# A histidine pair, an acidic helix and the nanobody that meets them

Two histidines sit side by side in a loop of this target, and they are the first thing to notice. Close by in the predicted complex runs a helix carrying two aspartates and a glutamate, so a binder here meets imidazole rings on one side and negative charge on the other. The target is a KTSC domain-containing protein from the bacterium Pedobacter agri, and the binder is a nanobody. Everything that follows is computed: a model supplies the structures and also rates the interfaces, and nobody has measured binding.

Target sequence: MKNYQLTITVGTDNRKFDLAEYMFHDGERCKYHVFENGILLAAFVPDHHNFLQLCKNPGHLDDDLVDLLADSLESHIPPIPKVI

Starting nanobody: QVQLQESGGGLVQAGGSLRLSCAASGSVIRILATDWDRQAPGKQRELVATINRRGRIAYADSVKGRFTISRDNAKNTVYLQMNSLKPEDTAVYYCNALARLTDDGVEDYWGQGTQVTVSS

Here is the predicted structure of the unmutated complex.
């Protein structure tokens, strides 16, 4: 499991998110978990072209924040090959 | 549960056009991405085109400029417009979708496929 932190501007606020990447869990499809202040807000899964899609939304994030997080994660994470 | 139904296949002469439809039905929070794949006899299935909810579109090199994927969210339907068809496009075309049914995960769904036959 890899961990790192992102700071993202949301409106006028700079918010810090902690990310965990799960590489070895059987059955866990939601590869990237996003925390703020120790609280799981959302998890993401690569789609069939390796763009990140919302997989879990316990923080009840709106689409704008979800898309901002997905774009930020994609800029910091290498593309994941689709195995067909 | 999500069900995908392909339609629009058939027999067409080379240079012709077909439009495939992939209609989604059932209980789902959101369809995240929809792909068209194809499989010719004796060949491996290959990705043809994709569209996702964030508006990202991609095509296989072999169909770029000839095929167009689009989506009608009101009908939960994804289309593949196939122009300038070649005998090499002959295959069973499948749609598949990545969908979120609940806030706790995602599932993949596959249609049964529709035959496209392009005669010379």
């Amino acid at each position: 499991m890899k961990n790192y932190q992102l700071t993202i501007t949301v409106g006028t606020d700079n918010r810090k998110f902690d990310l965990a990447e799960y590489m070895f869990h059987d059955g866990e499809r939601c590869k990237y978990h996003v925390f703020e202040n120790g609280i799981l807000l959302a998890a993401f899964v690569p789609d069939h072209h390796n763009f990140l899609q919302l997989c879990k939304n316990p923080g009840h994030l709106d689409d704008d924040l979800v898309d901002l997080l997905a774009d930020s994660l994609e800029s910091h994470i290498p593309p994941i090959p689709k195995v067909i | 549960q999500v069900q995908l139904q392909e339609s629009g296949g058939g027999l067409v002469q080379a240079g012709g056009s077909l439009r495939l439809s992939c209609a989604a039905s059932g209980s789902v929070i959101r369809i995240l991405a929809t792909d068209w794949d194809r499989q010719a006899p004796g060949k491996q299935r290959e990705l043809v085109a994709t569209i996702n909810r964030r508006g990202r579109i991609a095509y296989a090199d072999s169909v770029k400029g000839r095929f167009t994927i689009s989506r009608d969210n009101a009908k939960n339907t994804v289309y593949l417009q196939m122009n300038s068809l070649k005998p090499e496009d002959t295959a069973v075309y499948y749609c598949n979708a990545l969908a979120r049914l609940t806030d706790d995960g995602v599932e993949d769904y596959w249609g049964q496929g529709t035959q496209v036959t392009v005669s010379s």

Residues are counted straight along each chain, so the nanobody numbers are not a standard antibody scheme. The histidines are the target's His48 and His49, and the acidic helix residues are Asp67, Asp71 and Glu74. The site also includes strand residues, from Val45 to Asp47 and from Phe51 to Lys56. In the starting pose, the binder's CDR2 reaches the helix with Arg54 and Arg56, its CDR1 places Asp35 against His48, and its CDR3 runs along the strands. Each mutant below is compared with the working design, the best one so far.

## The acidic helix and the tip of CDR3

The first mutant is R56H, in CDR2. The modelled interaction gets stronger, and R56H joins the working design. Before the mutation, the binder's Arg56 packs against the target's Phe51 and forms salt bridges with Asp71 and Glu74. His56 keeps the Phe51 contact and gives up the salt bridges. That looks like a loss, but the binder's Arg54 already pairs with the same acids, and now reaches Asp67 too. One plausible reading is that two arginines crowd like charges into one place, and a histidine eases that. Meanwhile the binder's Asp35 shifts its hydrogen bond from His48 to His49.

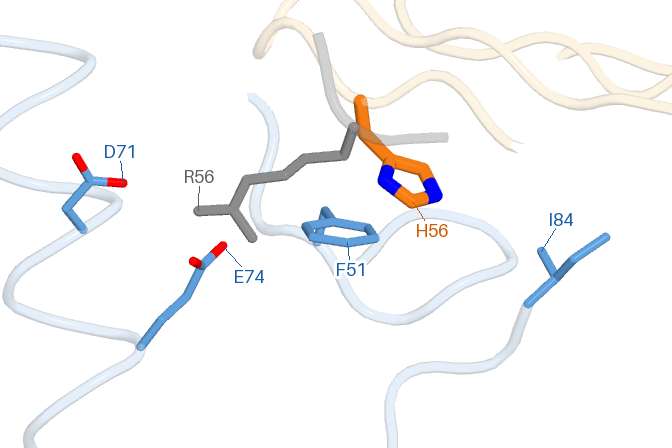
Close-up of R56H, with the old side chain in gray, the new one in orange and the target's Phe51, Asp71, Glu74 and Ile84 in blue. Throughout, dashed lines are the polar contacts of just the one model drawn; the text goes by what most predictions agree on, which may be fewer bonds.

Next comes D103E, in CDR3. Computed binding holds level, so the working design keeps Asp103. Neither the aspartate nor the glutamate makes a steady contact with the target in these poses. The mutation adds a little length and keeps the negative charge, which probably explains why so little changes.

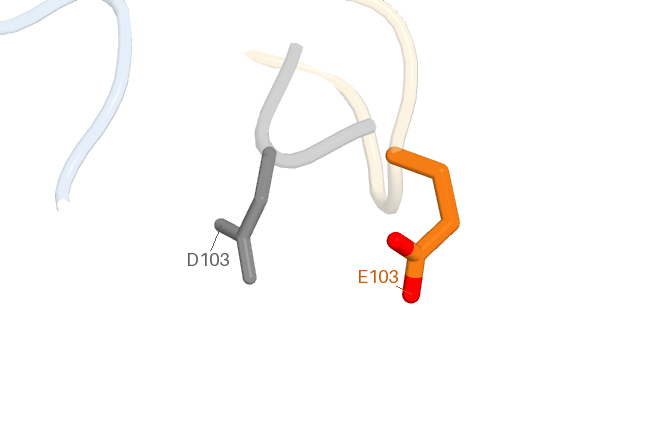
Close-up of D103E, where no target residue is close enough to be drawn.

R54V returns to CDR2, and here predicted affinity falls by a large margin. The mutation is not kept. In the working design, the binder's Arg54 forms salt bridges with Asp67, Asp71 and Glu74, hydrogen-bonds to the backbone of Leu52 and packs on Ala70. Val54 is left with only a marginal touch on Asp67. The likely reason is charge: valine offers nothing to balance a cluster of acids.

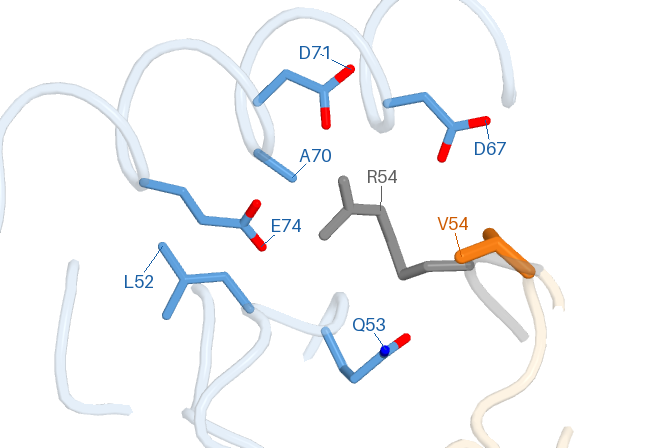
Close-up of R54V, with the target's Leu52, Gln53, Asp67, Ala70, Asp71 and Glu74.

## The strand around Asp47

Now the CDR3 side chains that lie over the strands. The double mutant L98A/V106A ranks far worse, and the working design stands. Before the change, the binder's Leu98 packs on the target's Asp47, while Val106 packs on Arg29 and Val45. For the mutant, the model offers no placement it trusts, so its new contacts can't be read. Alanine is smaller than either residue, and the lost hydrophobic surface may be the problem, though the pair doesn't say which position matters more.

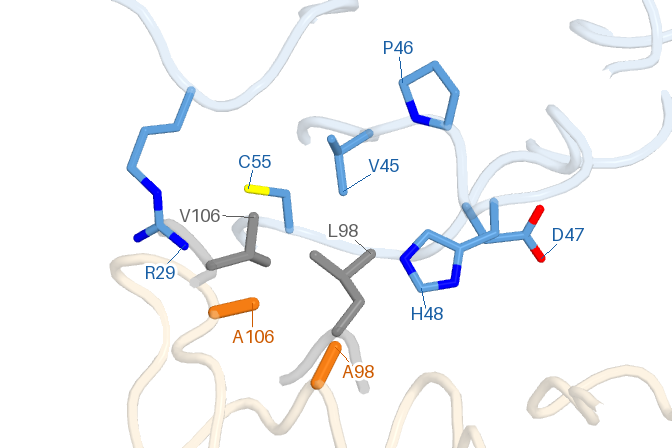
Close-up of V106A and L98A, with the target's Arg29, Val45, Pro46, Asp47, His48 and Cys55.

T50I/L98W goes the other way on size, with a bulkier residue in CDR2 and another in CDR3. Computed binding goes down, plainly though not drastically, and the mutant is set aside. Trp98 actually spreads over more of the target, touching Val45, Pro46, Asp47 and His48. Ile50 still packs on His49 and adds Asp47, but it loses the hydrogen bond that the binder's Thr50 makes to His49. That lost polar contact may contribute. With both mutations made together, the blame can't be assigned, and the wider tryptophan contact clearly doesn't rescue the result.

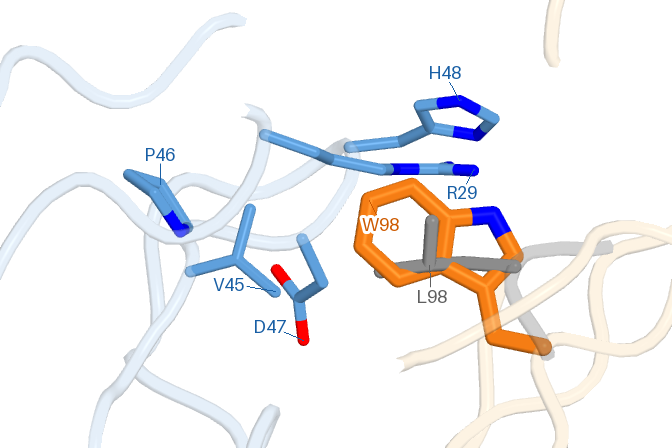
Close-up of L98W, with the target's Arg29, Val45, Pro46, Asp47 and His48.

L32F/R53K pairs a CDR1 mutation with one in CDR2. It ranks about even with the working design, which therefore stays unchanged. The binder's Leu32 packs on the target's Gln53; Phe32 does the same and also reaches Cys55. At position 53, arginine and lysine alike only graze Gln53. Both mutations preserve the character of the side chain, hydrophobic in one case and positive in the other, which fits the flat result.

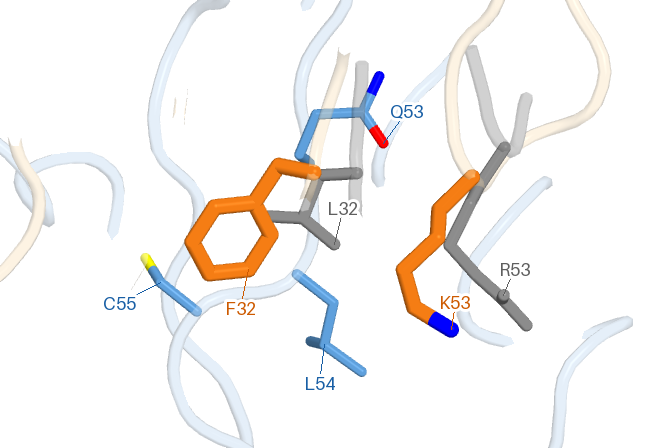
Close-up of L32F and R53K, with the target's Gln53, Leu54 and Cys55.

With A33H/L98I, the predicted interaction weakens severely, and neither mutation is carried forward. The binder's Ala33, in CDR1, and Leu98, in CDR3, both pack on the target's Asp47. The model has no reliable pose for the mutant. Histidine is much larger than alanine, so a clash at position 33 is a reasonable suspicion, but isoleucine changes the neighbouring contact at the same time and the two effects remain tangled.

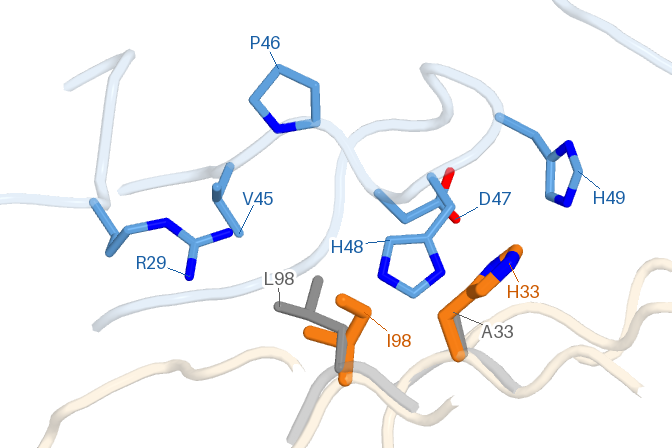
Close-up of L98I and A33H laid onto the earlier design's pose, with the target's Arg29, Val45, Pro46, Asp47, His48 and His49.

L32K/D103T is predicted to weaken binding, again by a wide margin, and the working design is kept. Once more there is no dependable pose to inspect. What we know is the starting point: the binder's Leu32 packs on the target's Gln53, and Asp103 has no steady partner. Lysine puts a charge where a hydrophobic side chain sat, and that is the likelier source of trouble. D103T also removes a negative charge, however, so the case isn't closed.

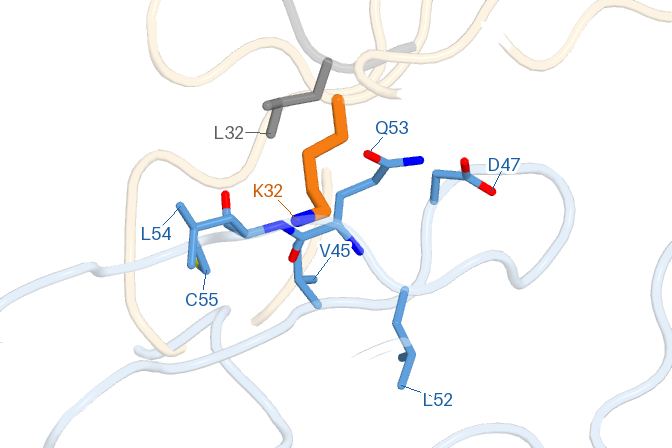
Close-up of L32K laid onto the earlier design's pose, with the target's Val45, Asp47, Leu52, Gln53, Leu54 and Cys55.

## The histidine pair and its neighbours

D108E sits near the end of CDR3. Predicted affinity barely moves, and Asp108 remains in the working design. The binder's Asp108 forms a salt bridge with the target's Arg29 and a hydrogen bond to His48. Glu108 loses the salt bridge but keeps the hydrogen bond and packs on His48 as well. Keeping an acid here seems to preserve enough of the interaction for the change to even out.

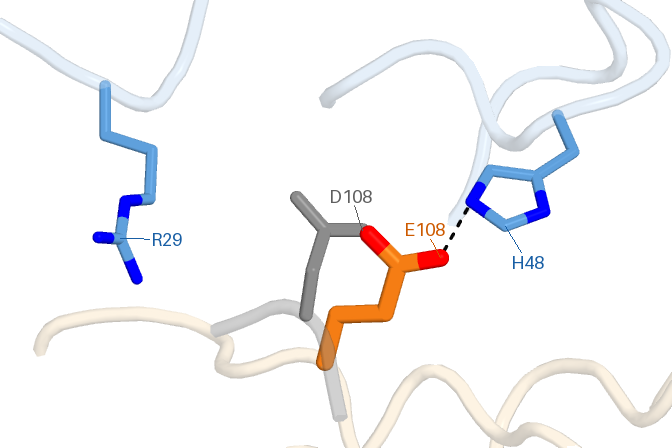
Close-up of D108E, with the target's Arg29 and His48.

H56R/E107D puts the arginine back in CDR2 and shortens an acid in CDR3. The mutant ranks worse, so His56 stays. Arg56 recovers its salt bridges with the target's Asp71 and Glu74 and still packs on Phe51, while position 107 only brushes Arg29 before and after. Regained salt bridges do not bring a better prediction. This agrees with R56H on its own, and with the idea that a second arginine is surplus beside Arg54, although E107D may add something of its own.

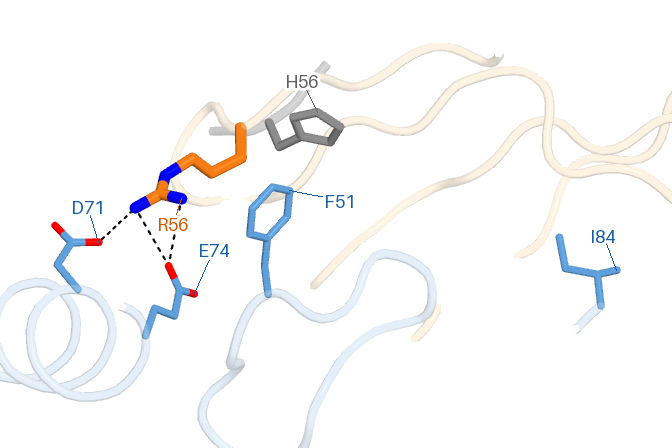
Close-up of H56R, with the target's Phe51, Asp71, Glu74 and Ile84.

In D35G/V106T, computed binding drops sharply, and the working design holds. The binder's Asp35, in CDR1, hydrogen-bonds to the target's His49 and packs on it; Gly35, with no side chain, has no steady contact. In CDR3, Thr106 gains a hydrogen bond to the backbone of Cys55 and packs there, but leaves Arg29 and Val45. Losing the acid beside the histidines is a natural suspect, yet the valine change travels with it and can't be cleared.

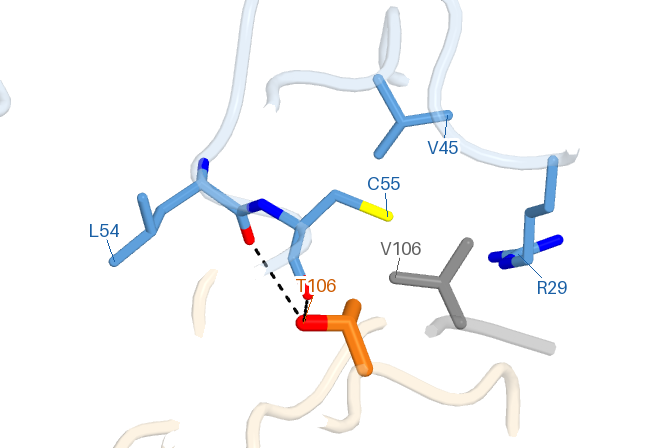
Close-up of V106T, with the target's Arg29, Val45, Leu54 and Cys55.

## The helix again, and along to Lys56

R54M puts a long side chain without a charge in CDR2. It ranks far worse and is dropped. Where the binder's Arg54 pairs with Asp67, Asp71 and Glu74, Met54 merely packs on Asp67. The binder's nearby Arg53 picks up a salt bridge with Asp67, which evidently doesn't compensate. Length alone, it seems, can't stand in for positive charge.

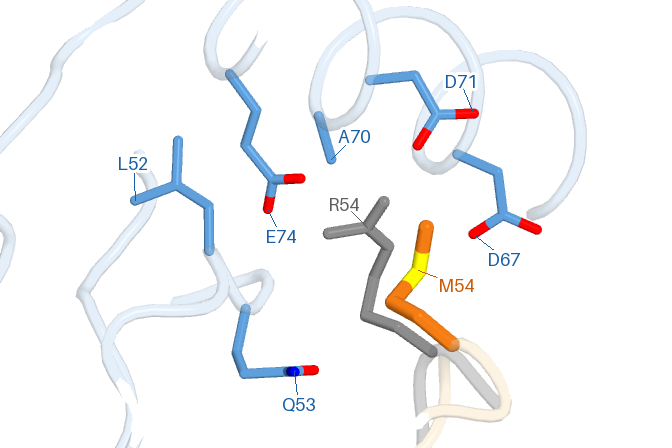
Close-up of R54M, with the target's Leu52, Gln53, Asp67, Ala70, Asp71 and Glu74.

D104Y/G105D moves to the tip of CDR3. The modelled interaction stays about as strong as before, and the working design doesn't change. Tyr104 packs on the target's Lys56, which Asp104 hardly meets, and Asp105 comes only marginally near Cys55. Elsewhere, the binder's Arg54 loses its salt bridge with Asp67 and Val106 leaves Val45. Gains and losses may simply cancel.

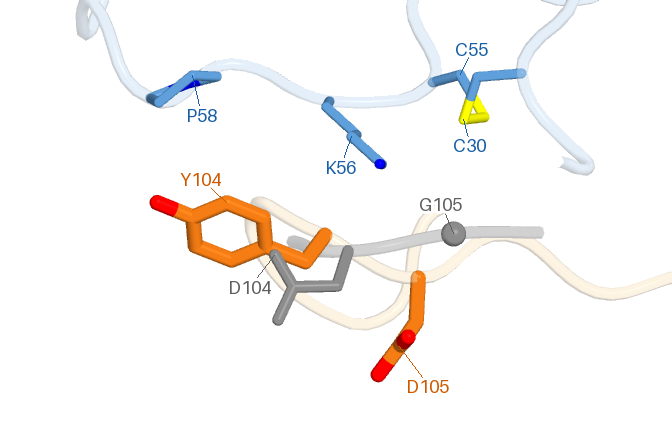
Close-up of D104Y and G105D, with the target's Cys30, Cys55, Lys56 and Pro58.

R54L/N96L places leucine in both CDR2 and CDR3. Predicted affinity collapses, and the mutant goes no further. The model can't place it with confidence. In the working design, the binder's Asn96 makes only a slight contact with the target's His48, whereas Arg54 holds the acidic helix. The missing charge at position 54 is the likelier cause, in line with valine and methionine there, but N96L isn't tested alone.

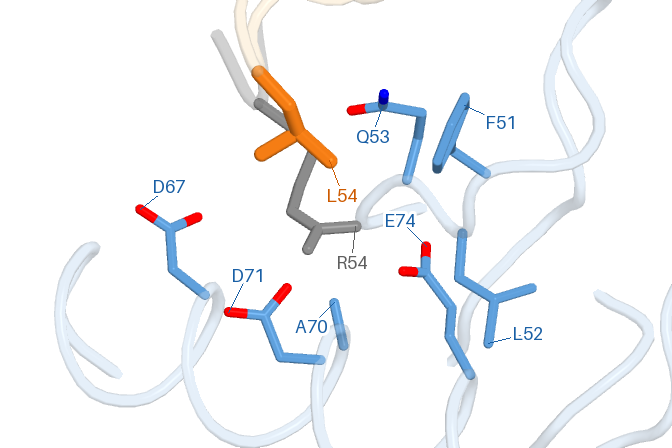
Close-up of R54L, with the target's Phe51, Leu52, Gln53, Asp67, Ala70, Asp71 and Glu74.

R54T keeps some polarity at that position. It too is predicted to weaken binding greatly, and Arg54 stays. Thr54 finds no steady contact, and the binder's Asp35 swings from His49 back to His48. A short polar group without a charge apparently gives the acids too little.

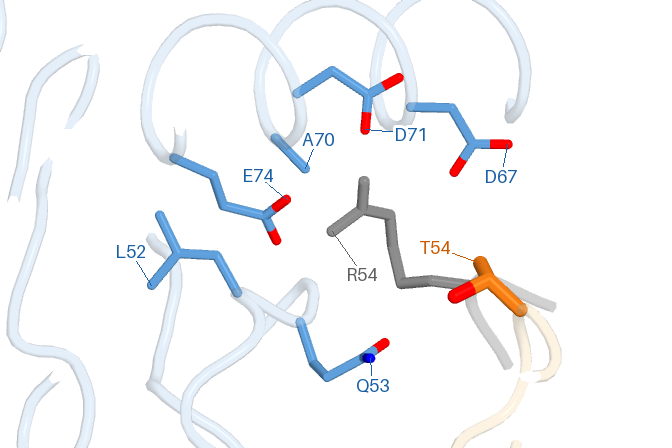
Close-up of R54T, with the target's Leu52, Gln53, Asp67, Ala70, Asp71 and Glu74.

R100Q/D104A changes two charged residues in CDR3 to neutral ones. The mutant ranks better, and both mutations enter the working design. The binder's Arg100 packs on the target's Cys55; Gln100 does so too, and its side chain adds a hydrogen bond to the Cys55 backbone. Asp104 has only a faint contact with Lys56, while Ala104 packs on Glu28. The new hydrogen bond may help, but the gain belongs to the pair.

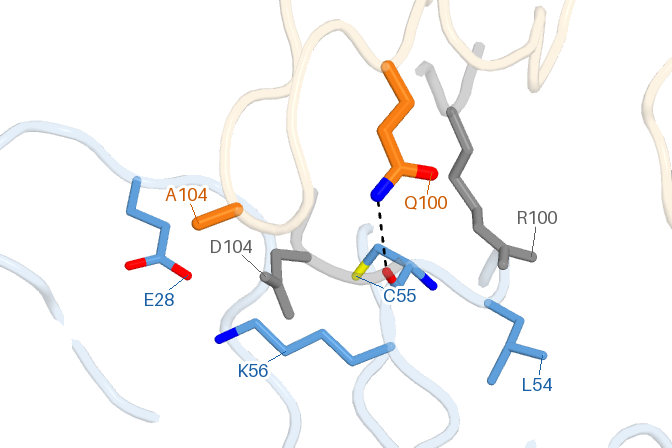
Close-up of R100Q and D104A, with the target's Glu28, Leu54, Cys55 and Lys56.

D103E/G105D comes next, on that new background. Computed binding goes up, and both mutations are adopted. The binder's Asp103 only skims the target's Cys55 and Lys56; Glu103 packs on Lys56, where opposite charges should suit each other. Asp105, like Gly105, has no steady contact. D103E made no real difference in the earlier background, so the benefit may depend on the changes at 100 and 104, on G105D, or on both.

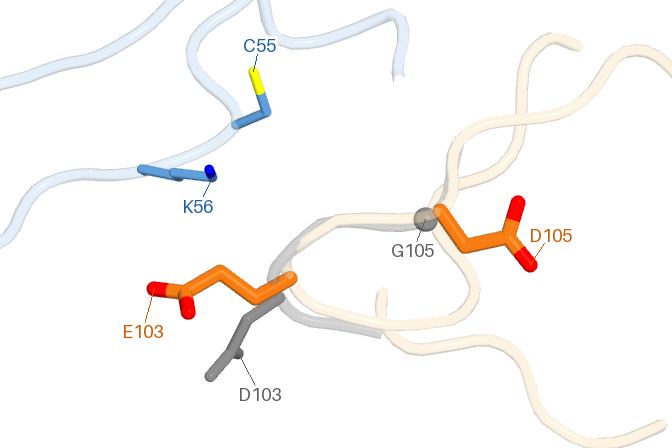
Close-up of D103E and G105D, with the target's Cys55 and Lys56.

## What this target wants from a binder

The best design overall is this last one. It carries R56H, R100Q, D104A, D103E and G105D, and it ranks far better than the starting nanobody.

Final nanobody: QVQLQESGGGLVQAGGSLRLSCAASGSVIRILATDWDRQAPGKQRELVATINRRGHIAYADSVKGRFTISRDNAKNTVYLQMNSLKPEDTAVYYCNALAQLTEADVEDYWGQGTQVTVSS

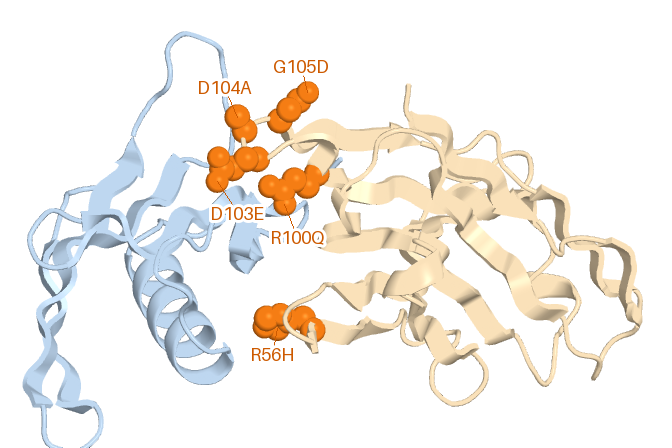
The whole final complex, with the target in pale blue, the binder in pale orange and the side chains that differ from the start as orange spheres.

The clearest lesson is at the acidic helix. The predictions favor an arginine at binder position 54, facing Asp67, Asp71 and Glu74. Valine, methionine and threonine each fail badly there on their own, and leucine fails in a pair. Yet more positive charge isn't automatically better: next door, at position 56, histidine against Phe51 is favored over a second arginine.

At the histidine pair, the predictions favor keeping polar partners. Asp35 and Thr50 both sit against His49, and the mutants that replace them rank lower, though always with a second mutation present. At position 108 an acid suits His48, and aspartate and glutamate do about equally well.

Over the strands, moderate hydrophobic side chains look best. Leu98 on Asp47 and Val106 on Val45 are worth keeping, since every mutant that alters either one ranks lower, again only in pairs. Small Ala33 also seems safer left alone. Position 32 accepts leucine or phenylalanine against Gln53, while lysine there appears in a mutant that fails badly.

Toward Cys55 and Lys56, the predictions favor Gln100 with Ala104, then Glu103 with Asp105, as combinations whose separate shares are unknown. The things to avoid are an uncharged residue at position 54, a salt bridge added for its own sake, and extra bulk over Asp47 on the assumption that more contact must raise predicted affinity.